How does a binder grip a surface where oily side chains lie among charges of both signs? That is the problem posed by this largely helical site on a DUF2470 domain-containing protein from Actinomycetota. Covering nonpolar surface is favorable, but stripping water from a charged group is costly unless it finds a partner.

Here is the target: MSTPFTPEVVNAIKRHMNDDHSDDALLICKGLGGQPEATGATTTGVDAEAIEFAAVVGGRDVAVRVPWSTTLTERAQVRREVVRLYQEACAALGVPARGEH

And here is our starting nanobody: EVQLVESGGGVVQPGGSLRLSCAASGFTLSYYAMYWYRQAAGIERELIASISRSGRADYVDSVKGRFTISRDNSENTMYLQMNSLRAEDTGLYYCARLKGLFADLDPDPSDKDYYWGQGTLVTVSS

Folding the sequences together gives this model.
């Protein structure tokens, strides 16, 4: 097994995203995931190519897959890529990103 | 400026109770995951309890059932209720908040950076 995304790693990432970053996931779905009308988001998957969400649109779940900038080979790259996606989503939506100060 | 100030430490007999406070300023405490660490003499700080932004609390096995983490949004303060205290609970107790966006996603605890309080001393002795 050479993939950094074992089931245990994927579940840990999902748990952190869903416990502390569901509002940020929503911004990503709205700004980069093509779901500007979404009202909620749950992180449903992570692999070497992308992060996946279920966005709530009109009371239904819509699958959203947002690719990383490169194929990931290490778990540590996930944080850097999520920061990038969050910042790009905020820019696309015209809202200020956290951490500007 | 982000600041954390612990209080409520003291000397207590085994079996006793203490309530620690962590007063936050410079940020809204309930918008962040928050942590309690402790440090006994001669060892590194250890994580003992956390509360997520959503309010989910987690504990290490050695304190589970005896310690309760909570927060009071009106006071911008986090608490650690410590019951059934034991000699091995003696140490300096710190509250903490992670620095950096999405830092909770880093797999290595040594890569995580925190805002720390100054600590409050808990001594459990007969």
């Amino acid at each position: 097994m050479s993939t950094p995304f074992t089931p245990e790693v994927v579940n840990a990432i999902k748990r952190h995203m869903n416990d502390d970053h569901s509002d940020d996931a929503l911004l990503i779905c709205k700004g980069l995931g093509g779901q500007p009308e979404a009202t909620g988001a749950t992180t449903t998957g992570v692999d070497a190519e992308a992060i996946e969400f279920a966005a709530v649109v009109g009371g239904r779940d819509v699958a959203v897959r947002v690719p990383w900038s490169t194929t990931l080979t290490e778990r540590a790259q996930v944080r850097r890529e999520v920061v990038r996606l969050y910042q790009e989503a905020c820019a696309a939506l015209g809202v200020p990103a956290r951490g500007e100060h | 400026e982000v600041q954390l100030v612990e209080s409520g430490g003291g000397v207590v007999q085994p079996g006793g109770s203490l309530r620690l406070s962590c007063a936050a300023s410079g940020f809204t405490l309930s918008y962040y995951a928050m942590y309690w660490y402790r440090q006994a003499a001669g060892i590194e700080r250890e994580l003992i309890a956390s509360i997520s932004r959503s309010g989910r609390a987690d504990y290490v096995d050695s304190v589970k059932g005896r310690f309760t983490i909570s927060r009071d949004n009106s006071e911008n303060t986090m608490y650690l209720q410590m019951n059934s205290l034991r000699a091995e609970d003696t140490g300096l107790y710190y509250c903490a908040r992670l620095k950096g966006l999405f830092a909770d996603l880093d797999p290595d605890p040594s890569d995580k950076d925190y805002y720390w309080g100054q600590g409050t001393l808990v001594t459990v002795s007969s």

Every structure and outcome we will discuss is a computed prediction, with no experiment behind it. Numbering runs sequentially along each chain, without an antibody scheme. Substitutions are always in the binder, and each mutant is compared with the best design so far, its parent.

We begin with p.Leu29Ile + p.Tyr31Asp + p.Arg53Lys + p.Gly100Asp. In CDR1, Leu29 and Tyr31 make no lasting contact. Arg53, in CDR2, touches target Asp20 and pairs with Asp23, while Gly100, in CDR3, grazes target Arg79. Relative to the parent, this mutant is predicted to bind better, and we carry it forward. Lys53 keeps the Asp20 contact but loses the pairing, and Asp100 forms a salt bridge with target Arg79. That bridge plausibly helps, though four simultaneous substitutions prevent us from assigning credit.

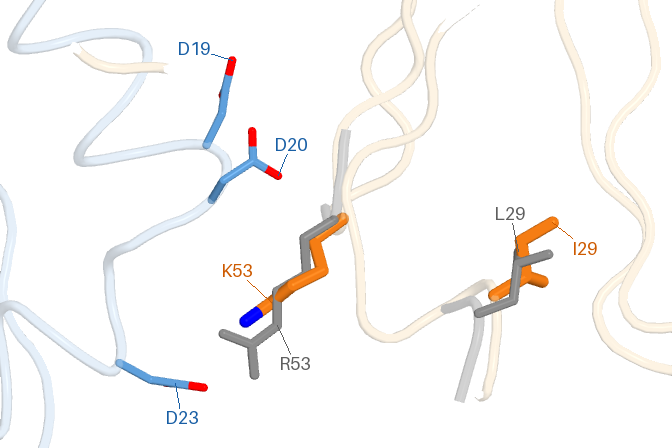
Here are p.Arg53Lys and p.Leu29Ile, with old side chains gray, new ones orange, and target Asp19, Asp20 and Asp23 blue. The close-ups each come from a single predicted structure, whose polar contacts are dashed; the text follows the consensus of the predictions, so the two can differ.

Next comes p.Lys53Arg + p.Asp100Gly + p.Leu101Pro + p.Ala103Tyr. Besides the two positions just discussed, this alters Leu101, which rests against target Arg98 and Gly99, and Ala103, which brushes target Arg79. Against the parent, predicted binding is roughly a tie, so the parent stays. Arg53 recovers target Asp23 and Tyr103 leans on target Arg79, but the salt bridges to Arg79 from binder Asp100 and Asp113 disappear. Gains and losses may cancel.

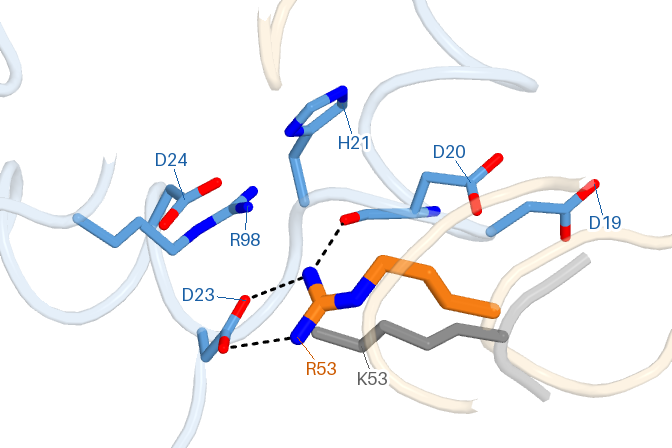
We see p.Lys53Arg with target Asp20, Asp23, Asp24 and Arg98.

Now take p.Arg97His + p.Asp100Ala + p.Asp104Glu + p.Pro107Glu, all in CDR3. Arg97 has no stable partner, Asp100 bridges to target Arg79, Asp104 touches target His16 and His21, and Pro107 lies against target Arg75. The modelled interface is worse than the parent's. His97 reaches target His101, but Ala100 cannot pair with Arg79, and Glu104 still puts an acid near target Asp20. The lost bridge is one possible cause.

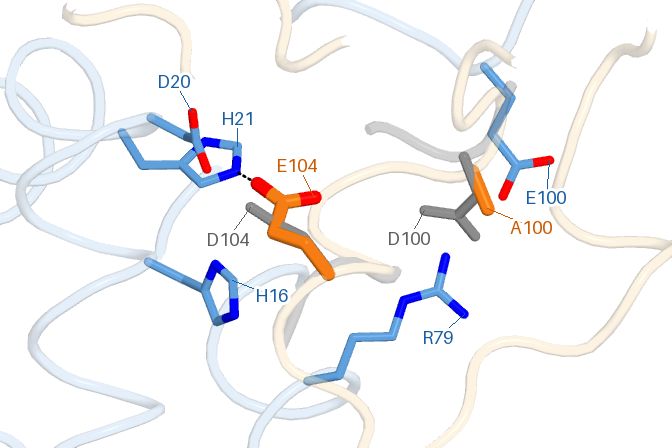
These are p.Asp104Glu and p.Asp100Ala with target His16, Asp20, His21 and Arg79.

Consider p.Leu101Arg + p.Ala103Arg + p.Asp104Ala. Leu101 sits on the target's Arg98 loop, Ala103 skims target Arg79, and Asp104 hydrogen-bonds to target His21, close to Asp20. With these substitutions, affinity is expected to increase, and the mutant becomes the parent. Arg101 makes a salt bridge with target Asp24, while Ala104 keeps contact with target His16 without bringing a charge near Asp20. Better charge matching may explain the gain, although Arg101 and Arg103 approach target arginines.

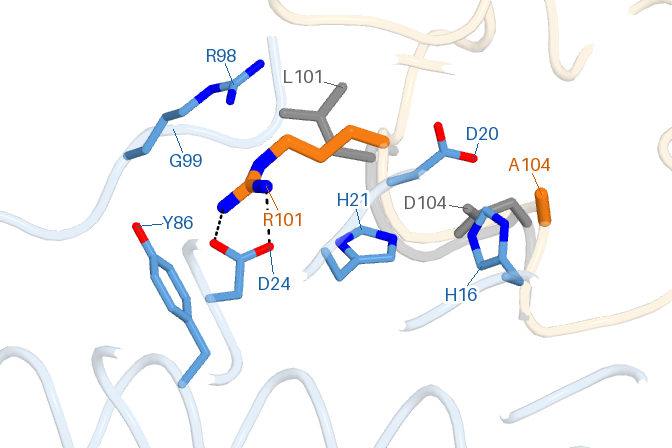
Target His16, Asp20, His21, Asp24 and Arg98 accompany p.Leu101Arg and p.Asp104Ala.

We move to p.Tyr32Asn + p.Lys53Glu + p.Ala104Leu + p.Leu105Ile. Tyr32 grazes target Arg98, and Lys53, in this parent, pairs with target Asp23. Ala104 touches target His16, and Leu105 nestles among target His16, Met17, Arg79 and Val82. The binder bearing these substitutions is predicted to fall far short of the parent. Glu53 pairs with target Arg98 but sits near Asp24, and CDR2 loses contacts with target Asp19, Asp20 and Asp23. Since Ile105 remains seated, I suspect the charge reversal, though it is not isolated.

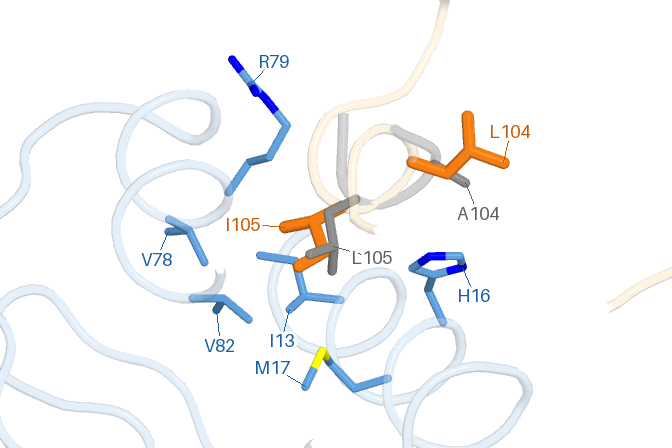
We see p.Leu105Ile and p.Ala104Leu with target Ile13, His16, Met17 and Val82.

What about p.Arg97Lys alone? Arg97 only brushes target Glu100 and His101. The resulting binder is modelled as about as tight as the parent, which we keep. Lys97 hydrogen-bonds to the backbone of target Glu100, but a bond to a loop may do little more than replace one to water.

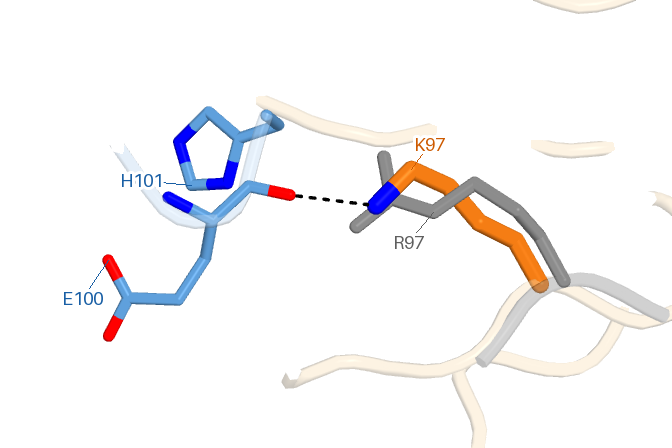
This is p.Arg97Lys with target Glu100 and His101.

In CDR2, we have p.Ser54Phe. Ser54 lies against target Asp19, their backbones joined by a hydrogen bond. Relative to the parent, this mutant is predicted to bind about the same, and it is not retained. The backbone bond survives, as it needs no particular side chain, and the ring's added contact with target Asp20 apparently buys little.

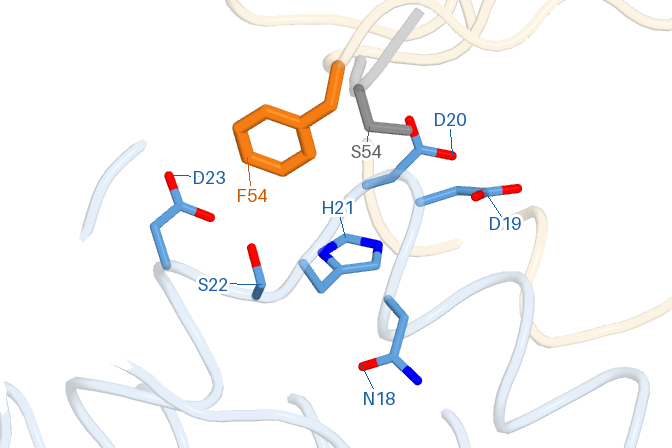
Here p.Ser54Phe appears with the target stretch from Asn18 to Asp23.

Next is p.Lys53Arg + p.Lys99Arg + p.Arg101Glu + p.Pro109Leu. Lys53 and Arg101 pair with target Asp23 and Asp24 respectively, Lys99 scarcely reaches the target, and Pro109 has no regular contact. In predicted binding, the advantage goes to the parent by a wide margin. Arg53 engages both aspartates, but Glu101, while pairing with target Arg98, puts a negative charge beside Asp24. Turning that attraction into repulsion is a likely contributor.

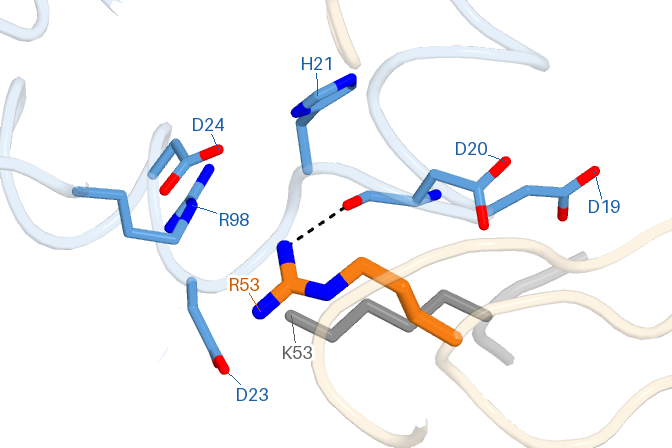
Target Asp20, Asp23, Asp24 and Arg98 are drawn with p.Lys53Arg.

Now consider p.Pro107Tyr, replacing the proline that rests on target Arg75. The computed interface is worse than the parent's. Tyr107 gives up that contact and merely grazes target Ala76. Proline probably offers a compact fit here, and its restricted backbone may help shape CDR3.

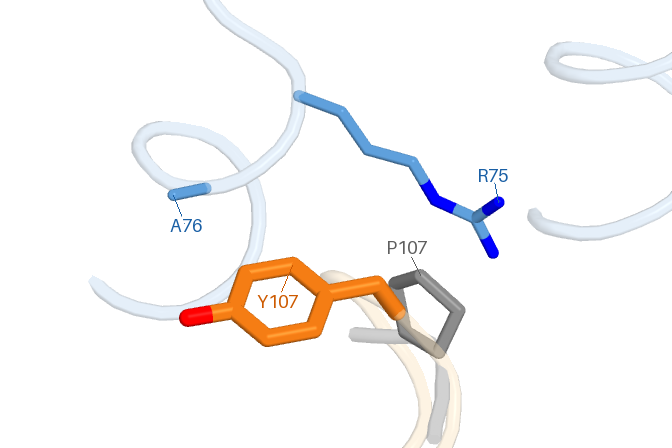
This is p.Pro107Tyr with target Arg75 and Ala76.

Then comes p.Ser54His + p.Arg103Asp + p.Leu105Tyr. Ser54 meets target Asp19, Arg103 lies near target Arg79, and Leu105 covers target Met17 and Val82. With these substitutions, affinity is expected to drop sharply. No reliable binding arrangement emerges, so we cannot read new contacts. Position 54 has already accepted a ring, which directs suspicion toward the acid at 103 or the bulkier, more polar residue at 105.

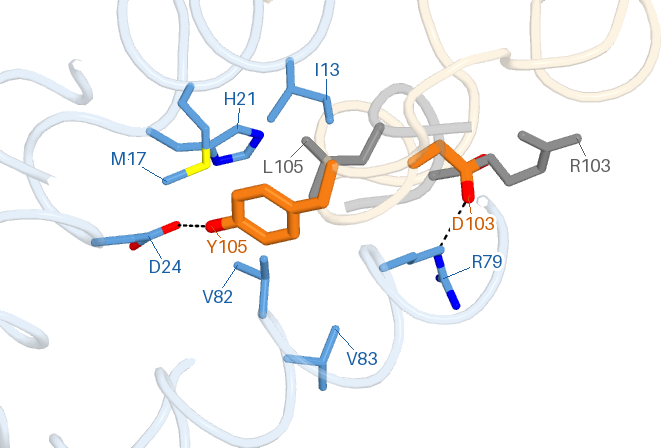
We see p.Leu105Tyr and p.Arg103Asp with target Met17, His21, Arg79 and Val82.

Take p.Asp100Tyr + p.Phe102Lys + p.Arg103Asp + p.Leu105Thr. All four original residues lie by target Arg79, and Phe102 also spreads across target His21, Asp24, Val82, Val83 and Tyr86. This binder is predicted to perform far worse than the parent, and its placement is uncertain. Putting charged and polar groups where Phe102 and Leu105 covered nonpolar surface could be costly, as could removing Asp100.

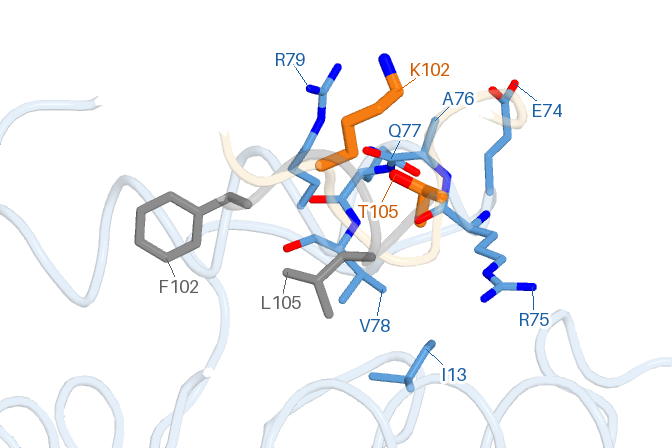
With the mutant laid onto the parent's pose, p.Phe102Lys and p.Leu105Thr appear with target Ile13, Arg75, Val78 and Arg79.

What about p.Asp100Gly alone, at the residue that pairs with target Arg79? The result is modelled as a much looser binder than the parent. Gly100 only skims target Glu100 and His101, so the missing salt bridge is the likely reason, perhaps along with added flexibility. Recall, though, that this substitution was part of an earlier tie. Its companions there may have compensated, or the acid may matter more now that binder Arg103 also sits near Arg79.

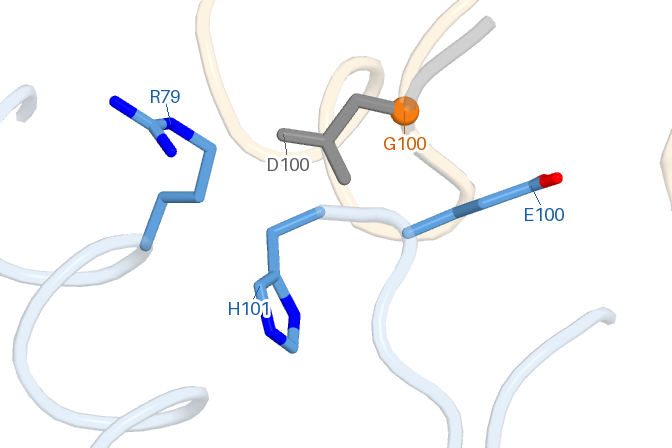
Here is p.Asp100Gly with target Arg79, Glu100 and His101.

We turn to p.Asp31Ser + p.Tyr32Phe + p.Asp100Ser + p.Leu105Gln. Asp31 contacts target Arg98 and Tyr32 brushes it, while Asp100 holds target Arg79 and Leu105 covers target Met17 and Val82. Relative to the parent, this mutant is predicted to bind far worse. There is no trustworthy geometry to inspect, but losing the acid at 100 and making 105 polar are both reasonable explanations.

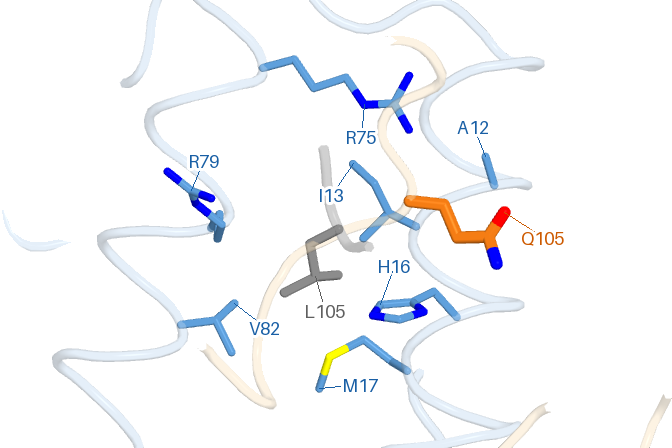
Target Ile13, His16, Met17, Arg79 and Val82 accompany p.Leu105Gln.

Next we have p.Asp100Arg + p.Arg101Ile + p.Arg103His + p.Leu105Trp. Asp100 and Arg101 bridge to target Arg79 and Asp24, Arg103 neighbors target Arg79, and Leu105 occupies the nonpolar patch. The predicted advantage lies heavily with the parent. The mutant finds no convincing position on the target. Chemically, neither salt bridge could survive, and tryptophan may be too large for leucine's place.

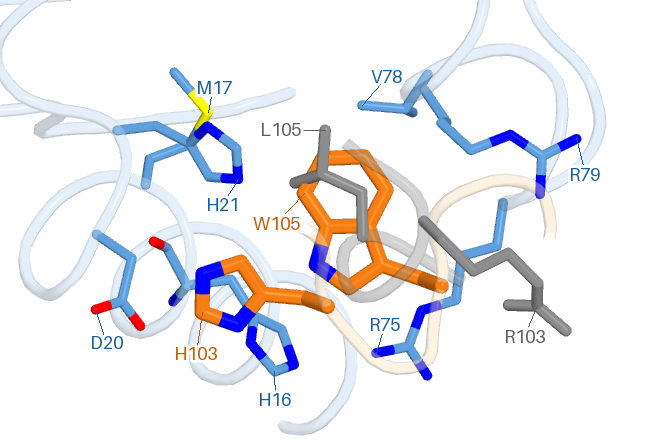
These are p.Leu105Trp and p.Arg103His with target His16, Met17, His21 and Arg79.

Over in CDR1, consider p.Ala33Leu. Ala33 makes only glancing contact with target Asp20. The binder bearing this substitution is predicted to outperform the parent, and takes its place. Leu33 lightly touches target His16 and Asp20, and binder Ser54 gains a hydrogen bond to target Asp19. These contacts do not fully explain the gain; perhaps leucine supports the neighboring loops.

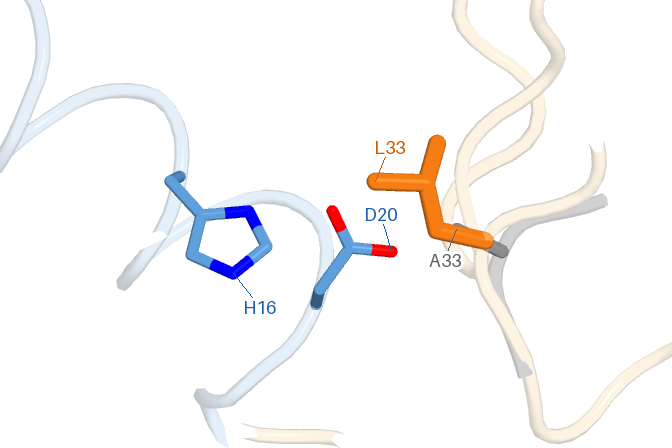
We see p.Ala33Leu with target His16 and Asp20.

Now take p.Arg103Ser, where the arginine sits near the like charge of target Arg79. The resulting binder is modelled as looser than the parent. Ser103 hardly reaches Arg79, and the contacts offer no explanation. Removing an apparent repulsion need not improve a design.

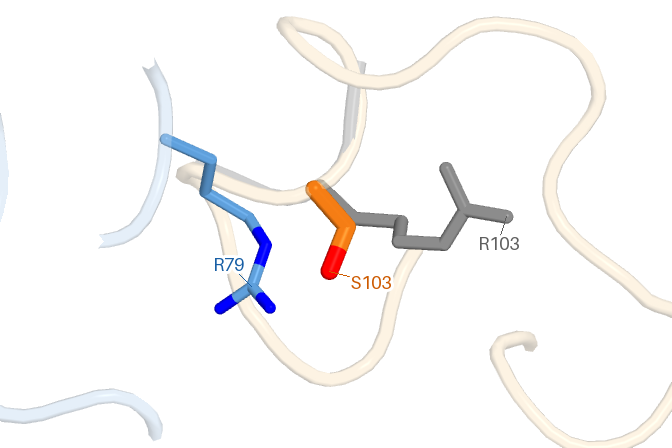
This is p.Arg103Ser with target Arg79.

The best design therefore carries p.Leu29Ile + p.Tyr31Asp + p.Ala33Leu + p.Arg53Lys + p.Gly100Asp + p.Leu101Arg + p.Ala103Arg + p.Asp104Ala, and is predicted to bind far better than the starting nanobody.

Here is its sequence: EVQLVESGGGVVQPGGSLRLSCAASGFTISDYLMYWYRQAAGIERELIASISKSGRADYVDSVKGRFTISRDNSENTMYLQMNSLRAEDTGLYYCARLKDRFRALDPDPSDKDYYWGQGTLVTVSS

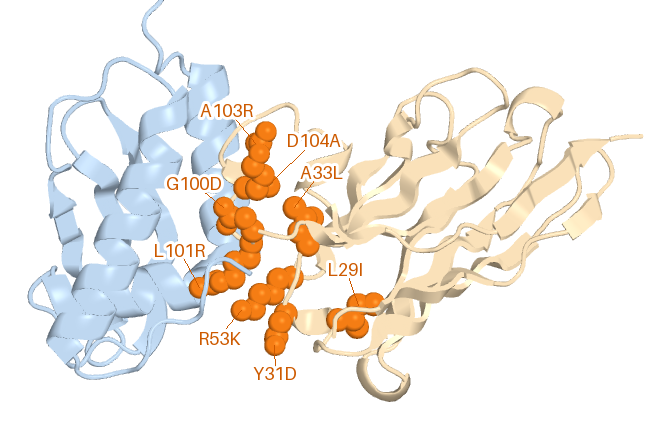
The whole complex has the target in pale blue and the binder in pale orange, with side chains that differ from the start as orange spheres.

So what does this target want? The predictions favor a hydrophobic center in CDR3, with Phe102 against target Val82, Val83 and Tyr86, and Leu105 against target Met17 and Val82, although neither was changed alone. Around it they favor matched charges: Asp100 for target Arg79, the best-supported pairing, then Arg101 for target Asp24 and a basic residue at 53 for target Asp23. Binder Arg56 and Asp58, never varied, pair with target Asp19 and Arg15.

Single substitutions support leucine at binder position 33, arginine at 103 and proline at 107, while 54 and 97 show some latitude. A small, neutral residue appears to suit 104. What the predictions suggest avoiding is removing the acid at 100, placing acids at 53 or 101 beside the target's aspartates, and putting polar or oversized side chains into the hydrophobic center.